# Nanobody variants against a thioredoxin family protein

The target, a thioredoxin family protein: MRFPRWIFAAVMLMAAATARPSTRTIYPDPAQAHADIAAALKTAAATHKHVLLDFGGNWCGDCIVLDMYFHNQQNRPLLDANYVVVHINVGHLDENLDIARRYQVPVEHGVPEVAVLSETGKLLYSSRTKELELAVQRSDESAVTRFLIQWKPSKQGCSMMATNC

The starting nanobody (numbered sequentially, not by an antibody scheme): QVQLVESGGGVVQPGRSLRLSCAASGFIDGILFMGWYRQAPGKQRELVASIIVESDATNYADSVKGRFTISRDNSKNTMYLQMNSLKPEDTAVYYCATYAKLEGTTTPSLHWGQGTQVTVSS

In silico complex, binder last:
């Protein structure tokens, strides 16, 4: 017994009508955070990148501006080449606090806050002094550039055997 | 591609008002952020006022709180900066900016206007 093609087309149309991604948010549902970190670590290991955890909320103006600076013309190539970004939604400083504690990110003092993980999930950097929040408040886009350069993976560089390092 | 067109700059005396406008056009799927920046001679560019589109929350630099008001009109795809009680230290080039997701993209991008000069002098 064969299903008519019109039934298949109707199902596809209904699915398309219900799948509209949000165009006004960068922080997903807080419940996704653990899964997103796990997926990011898998991608980071496969591509030799670090994981950049970005703690914030869609209500947070400084968080959106920091994301703008991460994705400006100078920084976006650097970000895409070296990092897997995970936006961690902290609600109004009351969601994913277990993740914040795990990575030593003081979200109770405000957002945005960041952490950098190695491709294996080892904590490399945790913002405890609001360095990037201050860069946003001062419109200092180059401070974001310096941060990305500082915490990017060390490339597999010259071997000691290669001699020309 | 996005075009931001600023207007409303000029030369005014201290204590007067100006209203800046920024009209956005292009294939915009959604806007996350709309803001006004300014750059005075010899100084770094600073954020003056902003709107977070998701929440309609506004933010202002301390130096302009109570004098400047940011607003938007979605029916005209336009953002405004009402600048009251202007002071000589408000003299700068004013830029509008938007962080927006364009049609066919998965990541937002930052877009700037050309700037409009505001000069406050006697």
């Amino acid at each position: 017994m064969r299903f008519p093609r019109w039934i298949f087309a109707a199902v596809m149309l209904m699915a398309a009508a219900t799948a509209r991604p949000s165009t006004r948010t960068i922080y997903p549902d807080p419940a996704q955070a653990h899964a997103d970190i796990a997926a990011a670590l898998k991608t980071a290991a496969a591509t030799h990148k670090h994981v950049l955890l970005d703690f914030g909320g869609n209500w947070c103006g400084d968080c959106i501006v920091l994301d703008m600076y991460f994705h400006n013309q100078q920084n976006r190539p650097l970000l895409d080449a070296n990092y897997v970004v995970v936006h961690i939604n902290v609600g109004h400083l009351d969601e994913n606090l277990d993740i914040a504690r795990r990575y030593q990110v003081p979200v109770e003092h405000g957002v945005p806050e960041v952490a950098v993980l190695s491709e294996t999930g080892k904590l490399l950097y945790s913002s405890r002094t609001k360095e990037l929040e201050l860069a946003v408040q001062r419109s200092d886009e180059s401070a974001v550039t310096r941060f990305l350069i500082q915490w990017k993976p060390s490339k597999q560089g010259c071997s000691m055997m290669a001699t020309n390092c | 591609q996005v075009q931001l067109v600023e207007s409303g700059g000029g030369v005014v005396q201290p204590g007067r008002s100006l209203r800046l406008s920024c009209a956005a056009s292009g294939f915009i799927d959604g806007i996350l952020f709309m803001g006004w920046y300014r750059q005075a001679p010899g100084k770094q560019r600073e954020l003056v006022a902003s709107i977070i589109v998701e929440s309609d929350a506004t933010n202002y630099a301390d130096s302009v709180k109570g004098r400047f008001t940011i607003s938007r009109d979605n029916s005209k795809n336009t953002m405004y900066l009402q600048m009251n009680s202007l002071k000589p230290e408000d003299t700068a080039v004013y830029y509008c900016a938007t962080y927006a997701k364009l049609e066919g993209t998965t990541t937002p991008s930052l877009h700037w206007g050309q700037g409009t000069q505001v000069t406050v002098s006697s």

All structures and binding outcomes here are computed predictions, and none comes from an experiment.

## CDR1 and the flanks of CDR3

Is the nanobody with Asp29→Lys and Thr107→Asp predicted to be the better binder? No, it is predicted to be far worse than the start, which remains the current lead. Asp29 in CDR1 originally rests against the target's Thr23, and Thr107 in CDR3 against its His71. The variant cannot be placed reliably on the target, and this step alone cannot separate the two swaps.

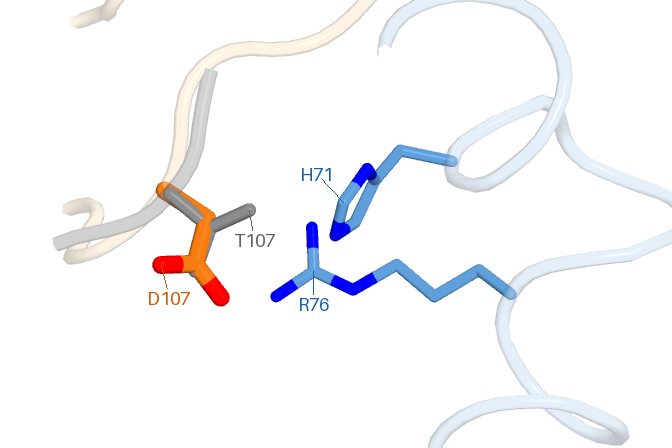
Thr107→Asp overlaid on the earlier pose near target His71 and Arg76, with the old side chain gray, the new one orange and target residues blue. In every panel, a dashed line is a polar contact in that particular model; the description keeps to bonds found in a majority of the models.

Would Gly30→His cost the binder some of its binding? Yes, predicted binding falls, and the swap is dropped. Gly30 only grazes the target's Thr23, and the histidine variant has no dependable pose. One possible reading is that this part of CDR1 has little room for a bulky ring.

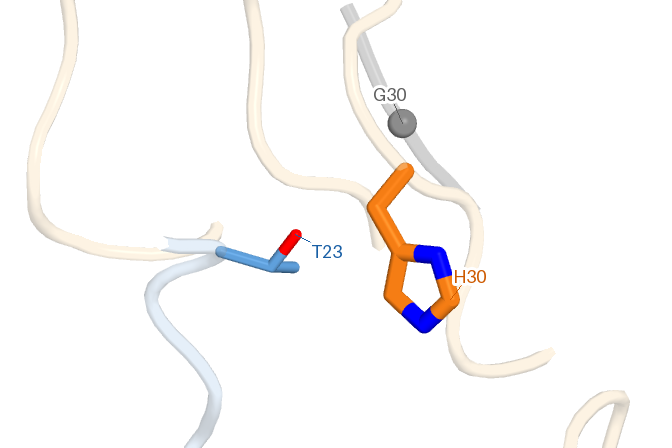
Gly30→His in the binder, beside target Thr23.

Do Leu32→Asn and Leu110→Tyr together weaken binding? Yes, they are predicted to, so both leucines stay. Leu32 in CDR1 lies along the target's Arg24, Thr25 and Ile26, while Leu110 in CDR3 meets its Met68. No trustworthy pose emerges. Making one nonpolar contact polar or enlarging the other could each be responsible.

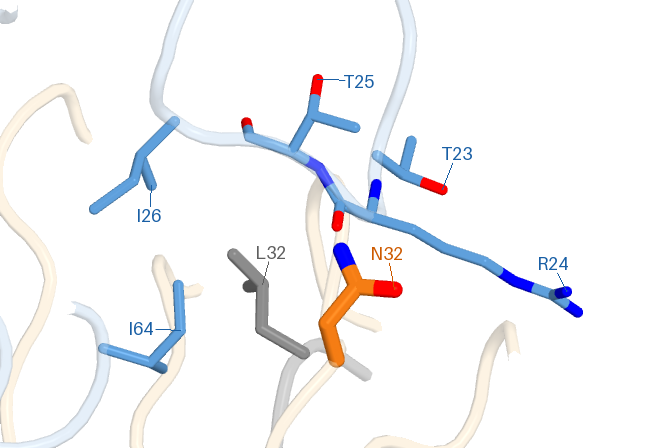
Leu32→Asn overlaid on the earlier pose, with target Thr23 through Ile26 and Ile64.

Should Asp29→Lys alone go into an affinity-maturation round? It is optional: predicted binding is about the same, and the current lead keeps aspartate. Lysine touches the target's Thr23 as aspartate does, and the binder's Leu32 picks up target Ile64. Since this charge reversal is tolerated, Thr107→Asp is the likelier cause of the loss in the first step.

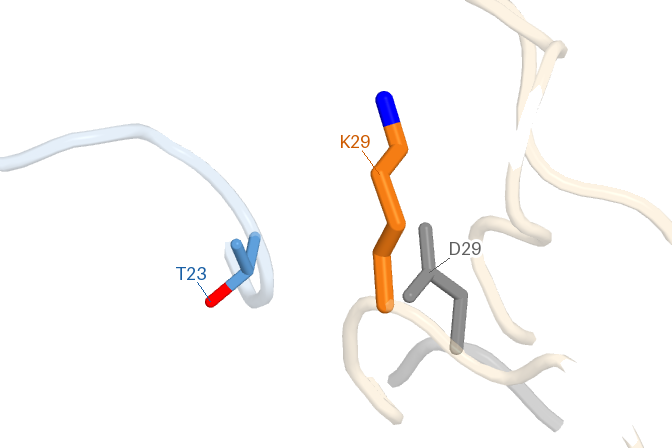
Asp29→Lys in the binder, beside target Thr23.

## Along the CDR3 loop

Does the Thr105→Glu variant lose affinity for the target? No, it gains a great deal of predicted affinity and becomes the current lead. Neither residue holds a steady target contact, but the interface changes elsewhere. The binder's Ile52 and Ser55 reach target Trp59, and its Tyr99 reaches target Ile64. Meanwhile its Leu32 and Val53 leave target Arg24, and its Phe33 leaves target Val65. The swap may act indirectly, as the contacts do not explain so large a gain.

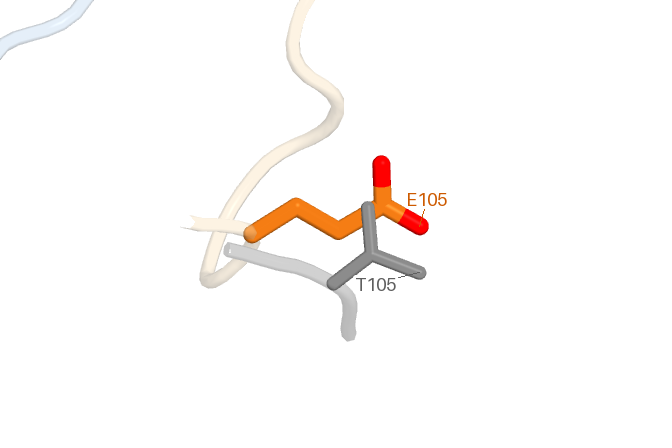
Thr105→Glu in the binder, with no target residue near enough to draw.

Is the Pro108→Met variant predicted to be the better binder? No, it is predicted to be worse, and proline stays. Pro108 only skims the target's Ile26, Asp67 and His71, whereas methionine settles against its Thr25. Although the binder's Leu32 and Lys101 gain contacts, its Tyr99 and Thr107 both let go of target His71, and its Ser55 leaves target Trp59. Proline's rigid ring may help aim the loop at the target's helix.

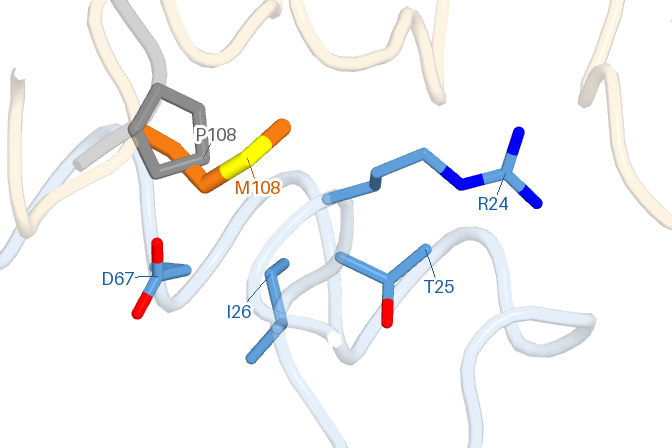
Pro108→Met with target Arg24, Thr25, Ile26 and Asp67.

Would Thr106→Val cost the binder some of its binding? Yes, the predicted loss is large, so threonine is kept. Thr106 has no lasting contact with the target, yet the valine variant finds no reliable pose, and the contacts cannot say why. Valine replaces a hydroxyl with a methyl, so that hydroxyl may support the loop's shape or its exposure to water.

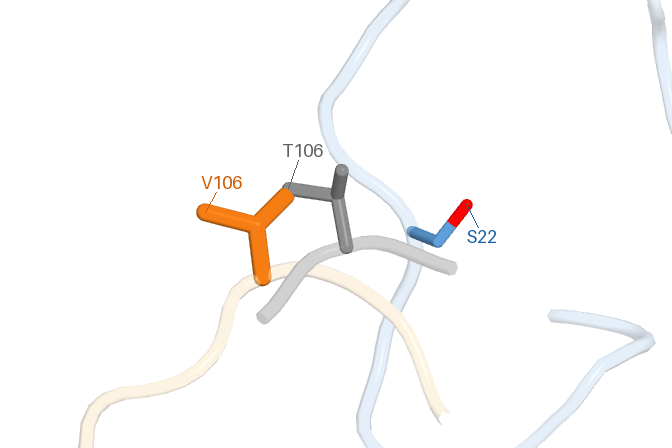
Thr106→Val overlaid on the earlier pose, near target Ser22.

Do Tyr99→Val and Lys101→Glu weaken binding? Yes, severely in the prediction, and neither is kept. Tyr99 lies against the target's Ile64, Asp67 and Met68, and hydrogen-bonds to its His71 and to both the side chain and backbone of Asp67. The binder's Lys101 now leans on target Arg24 and bonds to the backbone of target Thr25. The variant has no credible pose. Valine lacks tyrosine's reach and hydroxyl, and glutamate reverses a charge, so either could matter.

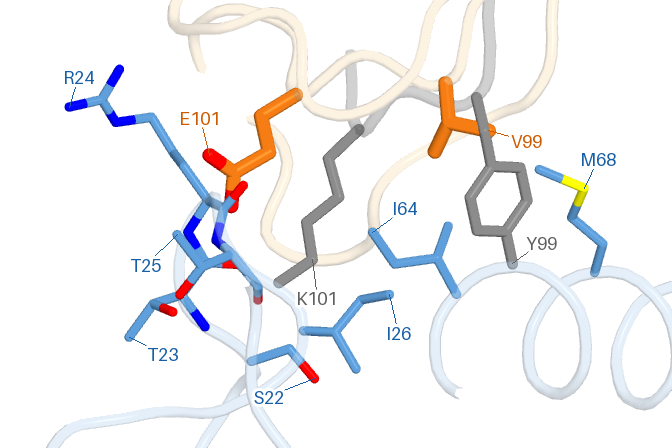
Tyr99→Val and Lys101→Glu overlaid on the earlier pose, with target Ser22 through Ile26, Ile64 and Met68.

Should Lys101→Tyr go into an affinity-maturation round? Yes, it is predicted to boost binding and joins the current lead. Tyrosine gives up lysine's backbone hydrogen bond but lies across the target's Arg24, Thr25 and Ile26. New hydrogen bonds also link the backbones of the binder's Asp29 and Glu105 to target Arg24, and the binder's Thr107 to target Arg76. A broad ring plausibly steadies this target loop better than a flexible chain does.

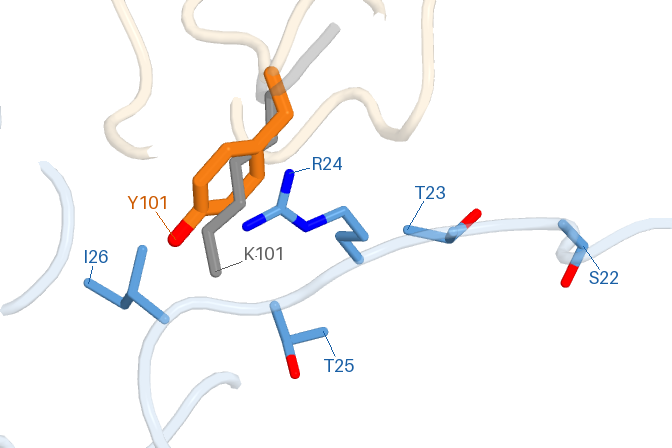
Lys101→Tyr with target residues Ser22 through Ile26.

## CDR2 and the CDR3 tyrosines

Does the variant with Ile52→Trp and Tyr101→Gln lose affinity? Yes, predicted affinity drops sharply, and both swaps are discarded. Ile52 in CDR2 fits against the target's Trp59, Gly61 and Ile64, while the binder's Tyr101 covers target Arg24 through Ile26. With no reliable pose to inspect, crowding by tryptophan and loss of the tyrosine ring both remain possible causes.

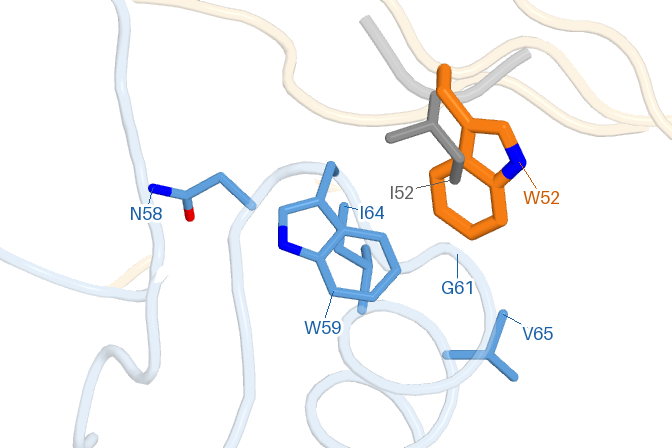
Ile52→Trp with target Asn58, Trp59, Gly61, Ile64 and Val65.

Is the Tyr99→Ser variant predicted to be the better binder? No, it is predicted to be far worse, so Tyr99 stays. The variant cannot be positioned with confidence. Serine retains a hydroxyl but is probably too short to bond to the target's Asp67 and His71, and it has no ring to cover target Ile64 and Met68. This swap isolates position 99 and marks it as a likely anchor.

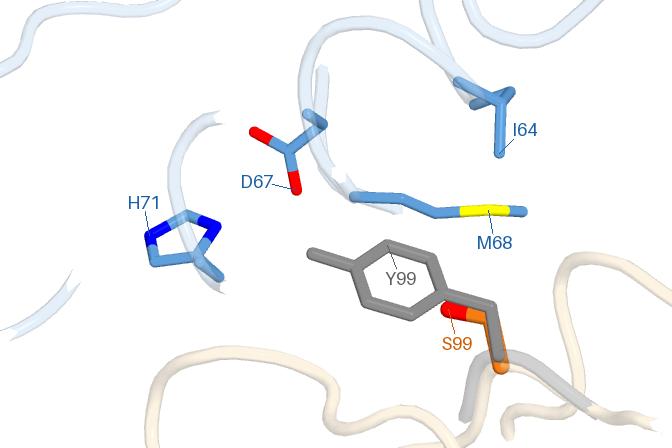
Tyr99→Ser overlaid on the earlier pose, with target Ile64, Asp67, Met68 and His71.

Would Tyr101→Asp cost the binder some of its binding? Yes, much of the predicted binding is lost, and the swap is rejected. Aspartate forms a salt bridge and a backbone hydrogen bond with the target's Arg24, and the binder's Leu102 also bonds to that arginine. However, position 101 no longer reaches target Thr25 or Ile26, and the binder's Asp29 loses its own salt bridge, backbone bond and packing with Arg24. The new charge pair seems merely to displace an existing one, at the price of the ring.

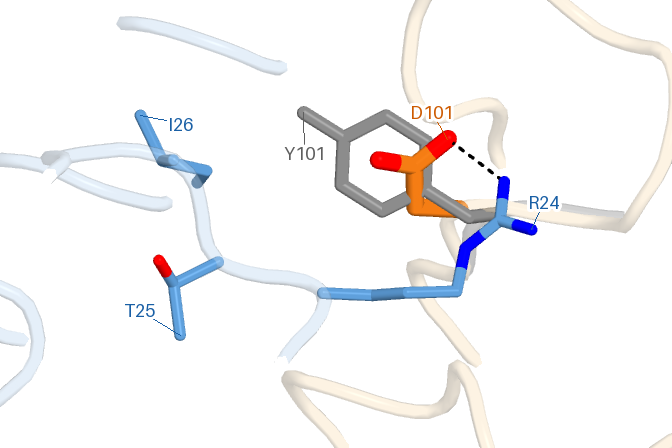
Tyr101→Asp with target Arg24, Thr25 and Ile26.

Does Tyr101→Gln alone weaken binding? Yes, it is predicted to, and tyrosine is retained. Glutamine touches the target's Thr23 instead of spanning Arg24 through Ile26. The binder's Leu32 regains target Arg24, but its Asp29 again loses hold of that residue. Since a neutral replacement also suffers, the ring itself probably matters. The steeper fall when Ile52→Trp accompanies this swap suggests that tryptophan adds harm of its own.

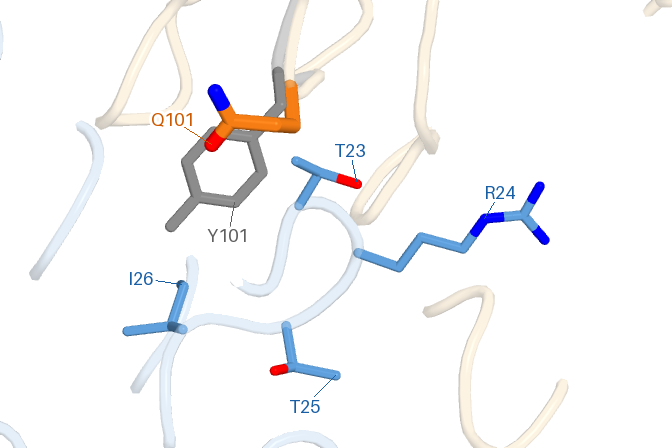
Tyr101→Gln with target residues Thr23 through Ile26.

Should Ser55→Ile and Tyr99→Lys go into an affinity-maturation round? No, together they are predicted to undermine binding badly. Ser55 in CDR2 normally touches the target's Trp59, and the variant yields no dependable pose. Lysine might seem a natural partner for target Asp67, but it lacks the flat ring that Tyr99 lays on the helix. Losing that tyrosine could suffice, so the effect of isoleucine remains unknown.

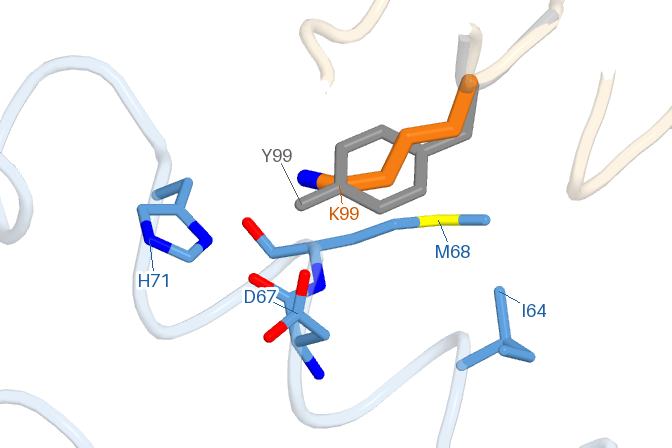
Tyr99→Lys overlaid on the earlier pose, with target Ile64, Asp67, Met68 and His71.

## Around the target's Trp59 and Arg24

Does the variant with Gly30→Trp and Ile52→Leu lose affinity? Yes, predicted affinity falls, and the current lead is unchanged. Leucine keeps isoleucine's contacts with the target's Trp59, Gly61 and Ile64. Unlike glycine, tryptophan presses on target Arg24 and bonds to its backbone, while the binder's Asp29 loses its packing and backbone bond there. New framework contacts with target Tyr69, Ser139 and Glu141 apparently do not compensate. Neither swap can be blamed alone.

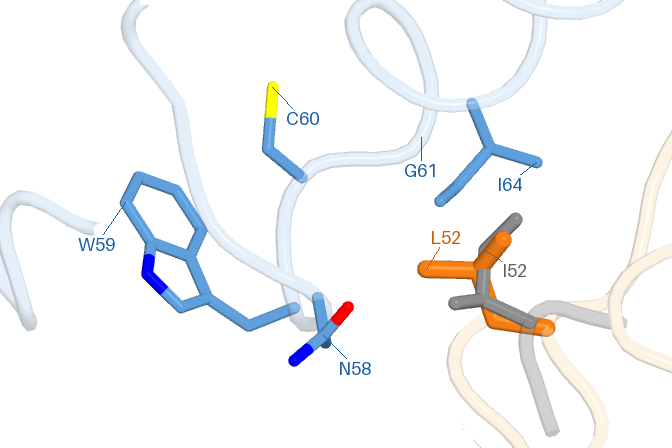
Ile52→Leu with target Asn58 through Gly61 and Ile64.

Is the Ser55→Tyr variant predicted to be the better binder? No, it is predicted to be worse, and serine stays. Tyrosine touches the target's Asn58 as well as Trp59, but the pose moves. The binder's Arg45 gains a salt bridge to target Glu141, and its Tyr99 settles against target His71. Yet its Asp29 loses packing and a backbone bond with target Arg24, and its Glu54 leaves target Asn58. Bulk here may push the nanobody out of a better fit.

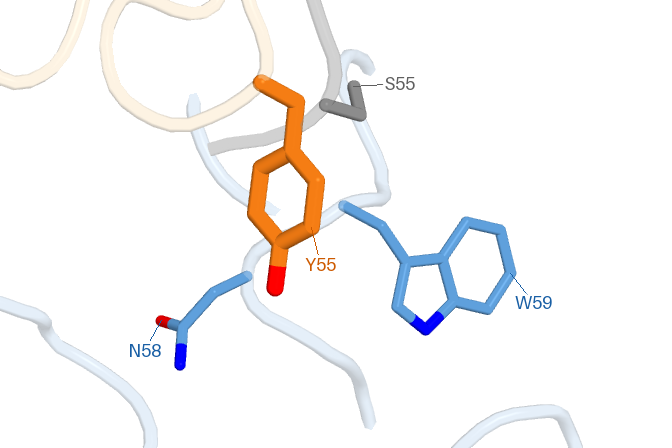
Ser55→Tyr with target Asn58 and Trp59.

Would Gly30→Ser with Ile52→Val cost the binder some of its binding? No, predicted binding improves, and the pair enters the current lead. Where glycine hardly meets the target, serine hydrogen-bonds to the backbone of target Arg24, although the binder's Asp29 gives up its own backbone bond there. Valine keeps the target's Trp59 and Ile64 while releasing Gly61. Compact side chains may suit both sites, but the credit belongs to the pair.

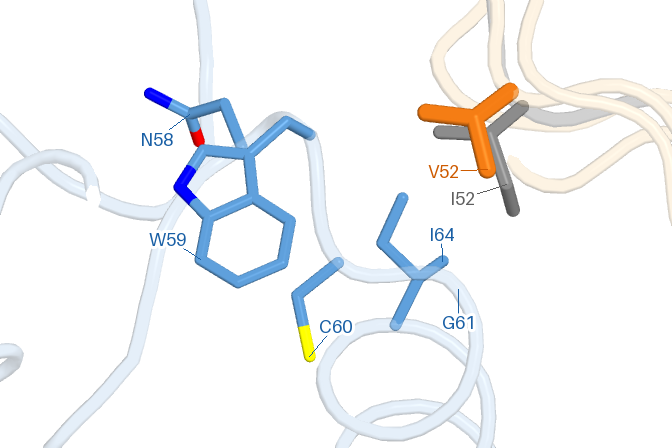
Ile52→Val with target Asn58 through Gly61 and Ile64.

Does Tyr101→Trp weaken binding? No, predicted binding looks about the same, and the current lead keeps tyrosine. Tyr101 at this stage touches the target's Arg24 and Thr25. Tryptophan touches only Arg24, while the binder's Thr107 gains packing against target Arg76. Either aromatic ring appears to serve, perhaps because a flat face sits well against arginine.

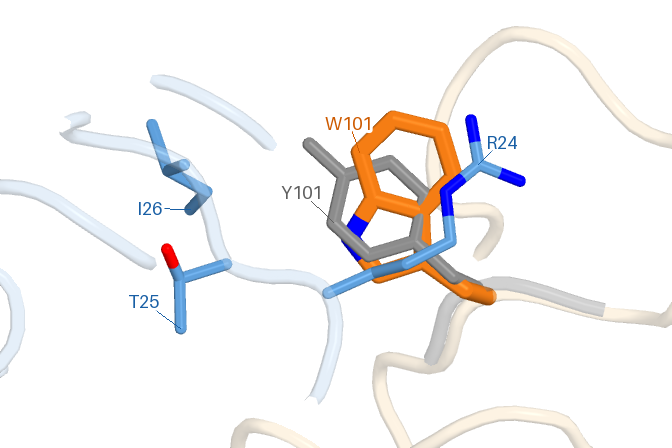
Tyr101→Trp with target Arg24, Thr25 and Ile26.

## What this target wants from a binder

The best design overall carries Gly30→Ser, Ile52→Val, Lys101→Tyr and Thr105→Glu. Its interface is confidently modelled, and it is predicted to bind far better than the start.

Its sequence: QVQLVESGGGVVQPGRSLRLSCAASGFIDSILFMGWYRQAPGKQRELVASIVVESDATNYADSVKGRFTISRDNSKNTMYLQMNSLKPEDTAVYYCATYAYLEGETTPSLHWGQGTQVTVSS

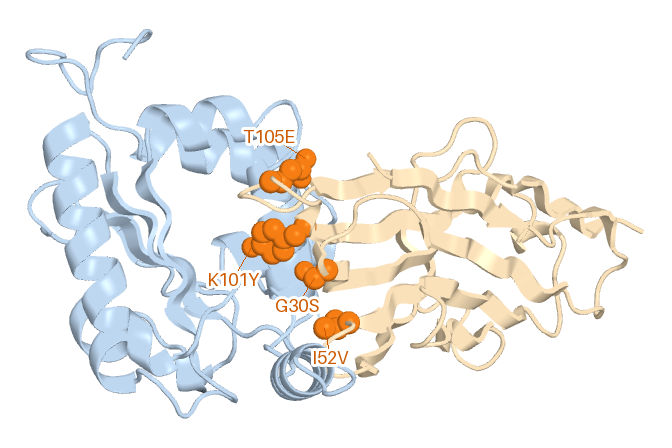
The whole final complex, with the target pale blue, the binder pale orange and side chains that differ from the start as orange spheres.

At the target's helix from Ile64 to His71, the predictions favor tyrosine at binder position 99, combining ring contact with hydrogen bonds. The binder's Phe33 and Leu110 add nonpolar packing, and its Thr107 meets target His71 and Arg76.

At the target's Arg24 loop, they favor an aromatic residue at binder position 101, alongside Leu32 and a small residue at 30. Near target Trp59, they favor compact binder side chains: serine at 55 and valine at 52, the latter tested only together with Ser30. Within CDR3, Glu105, Thr106 and Pro108 are preferred despite little direct side-chain contact.

The predictions argue against removing the ring at binder position 99 or 101, adding bulk at 30, 52 or 55, and probably placing aspartate at 107. A new contact or salt bridge is worth pursuing only after checking which existing contacts it displaces.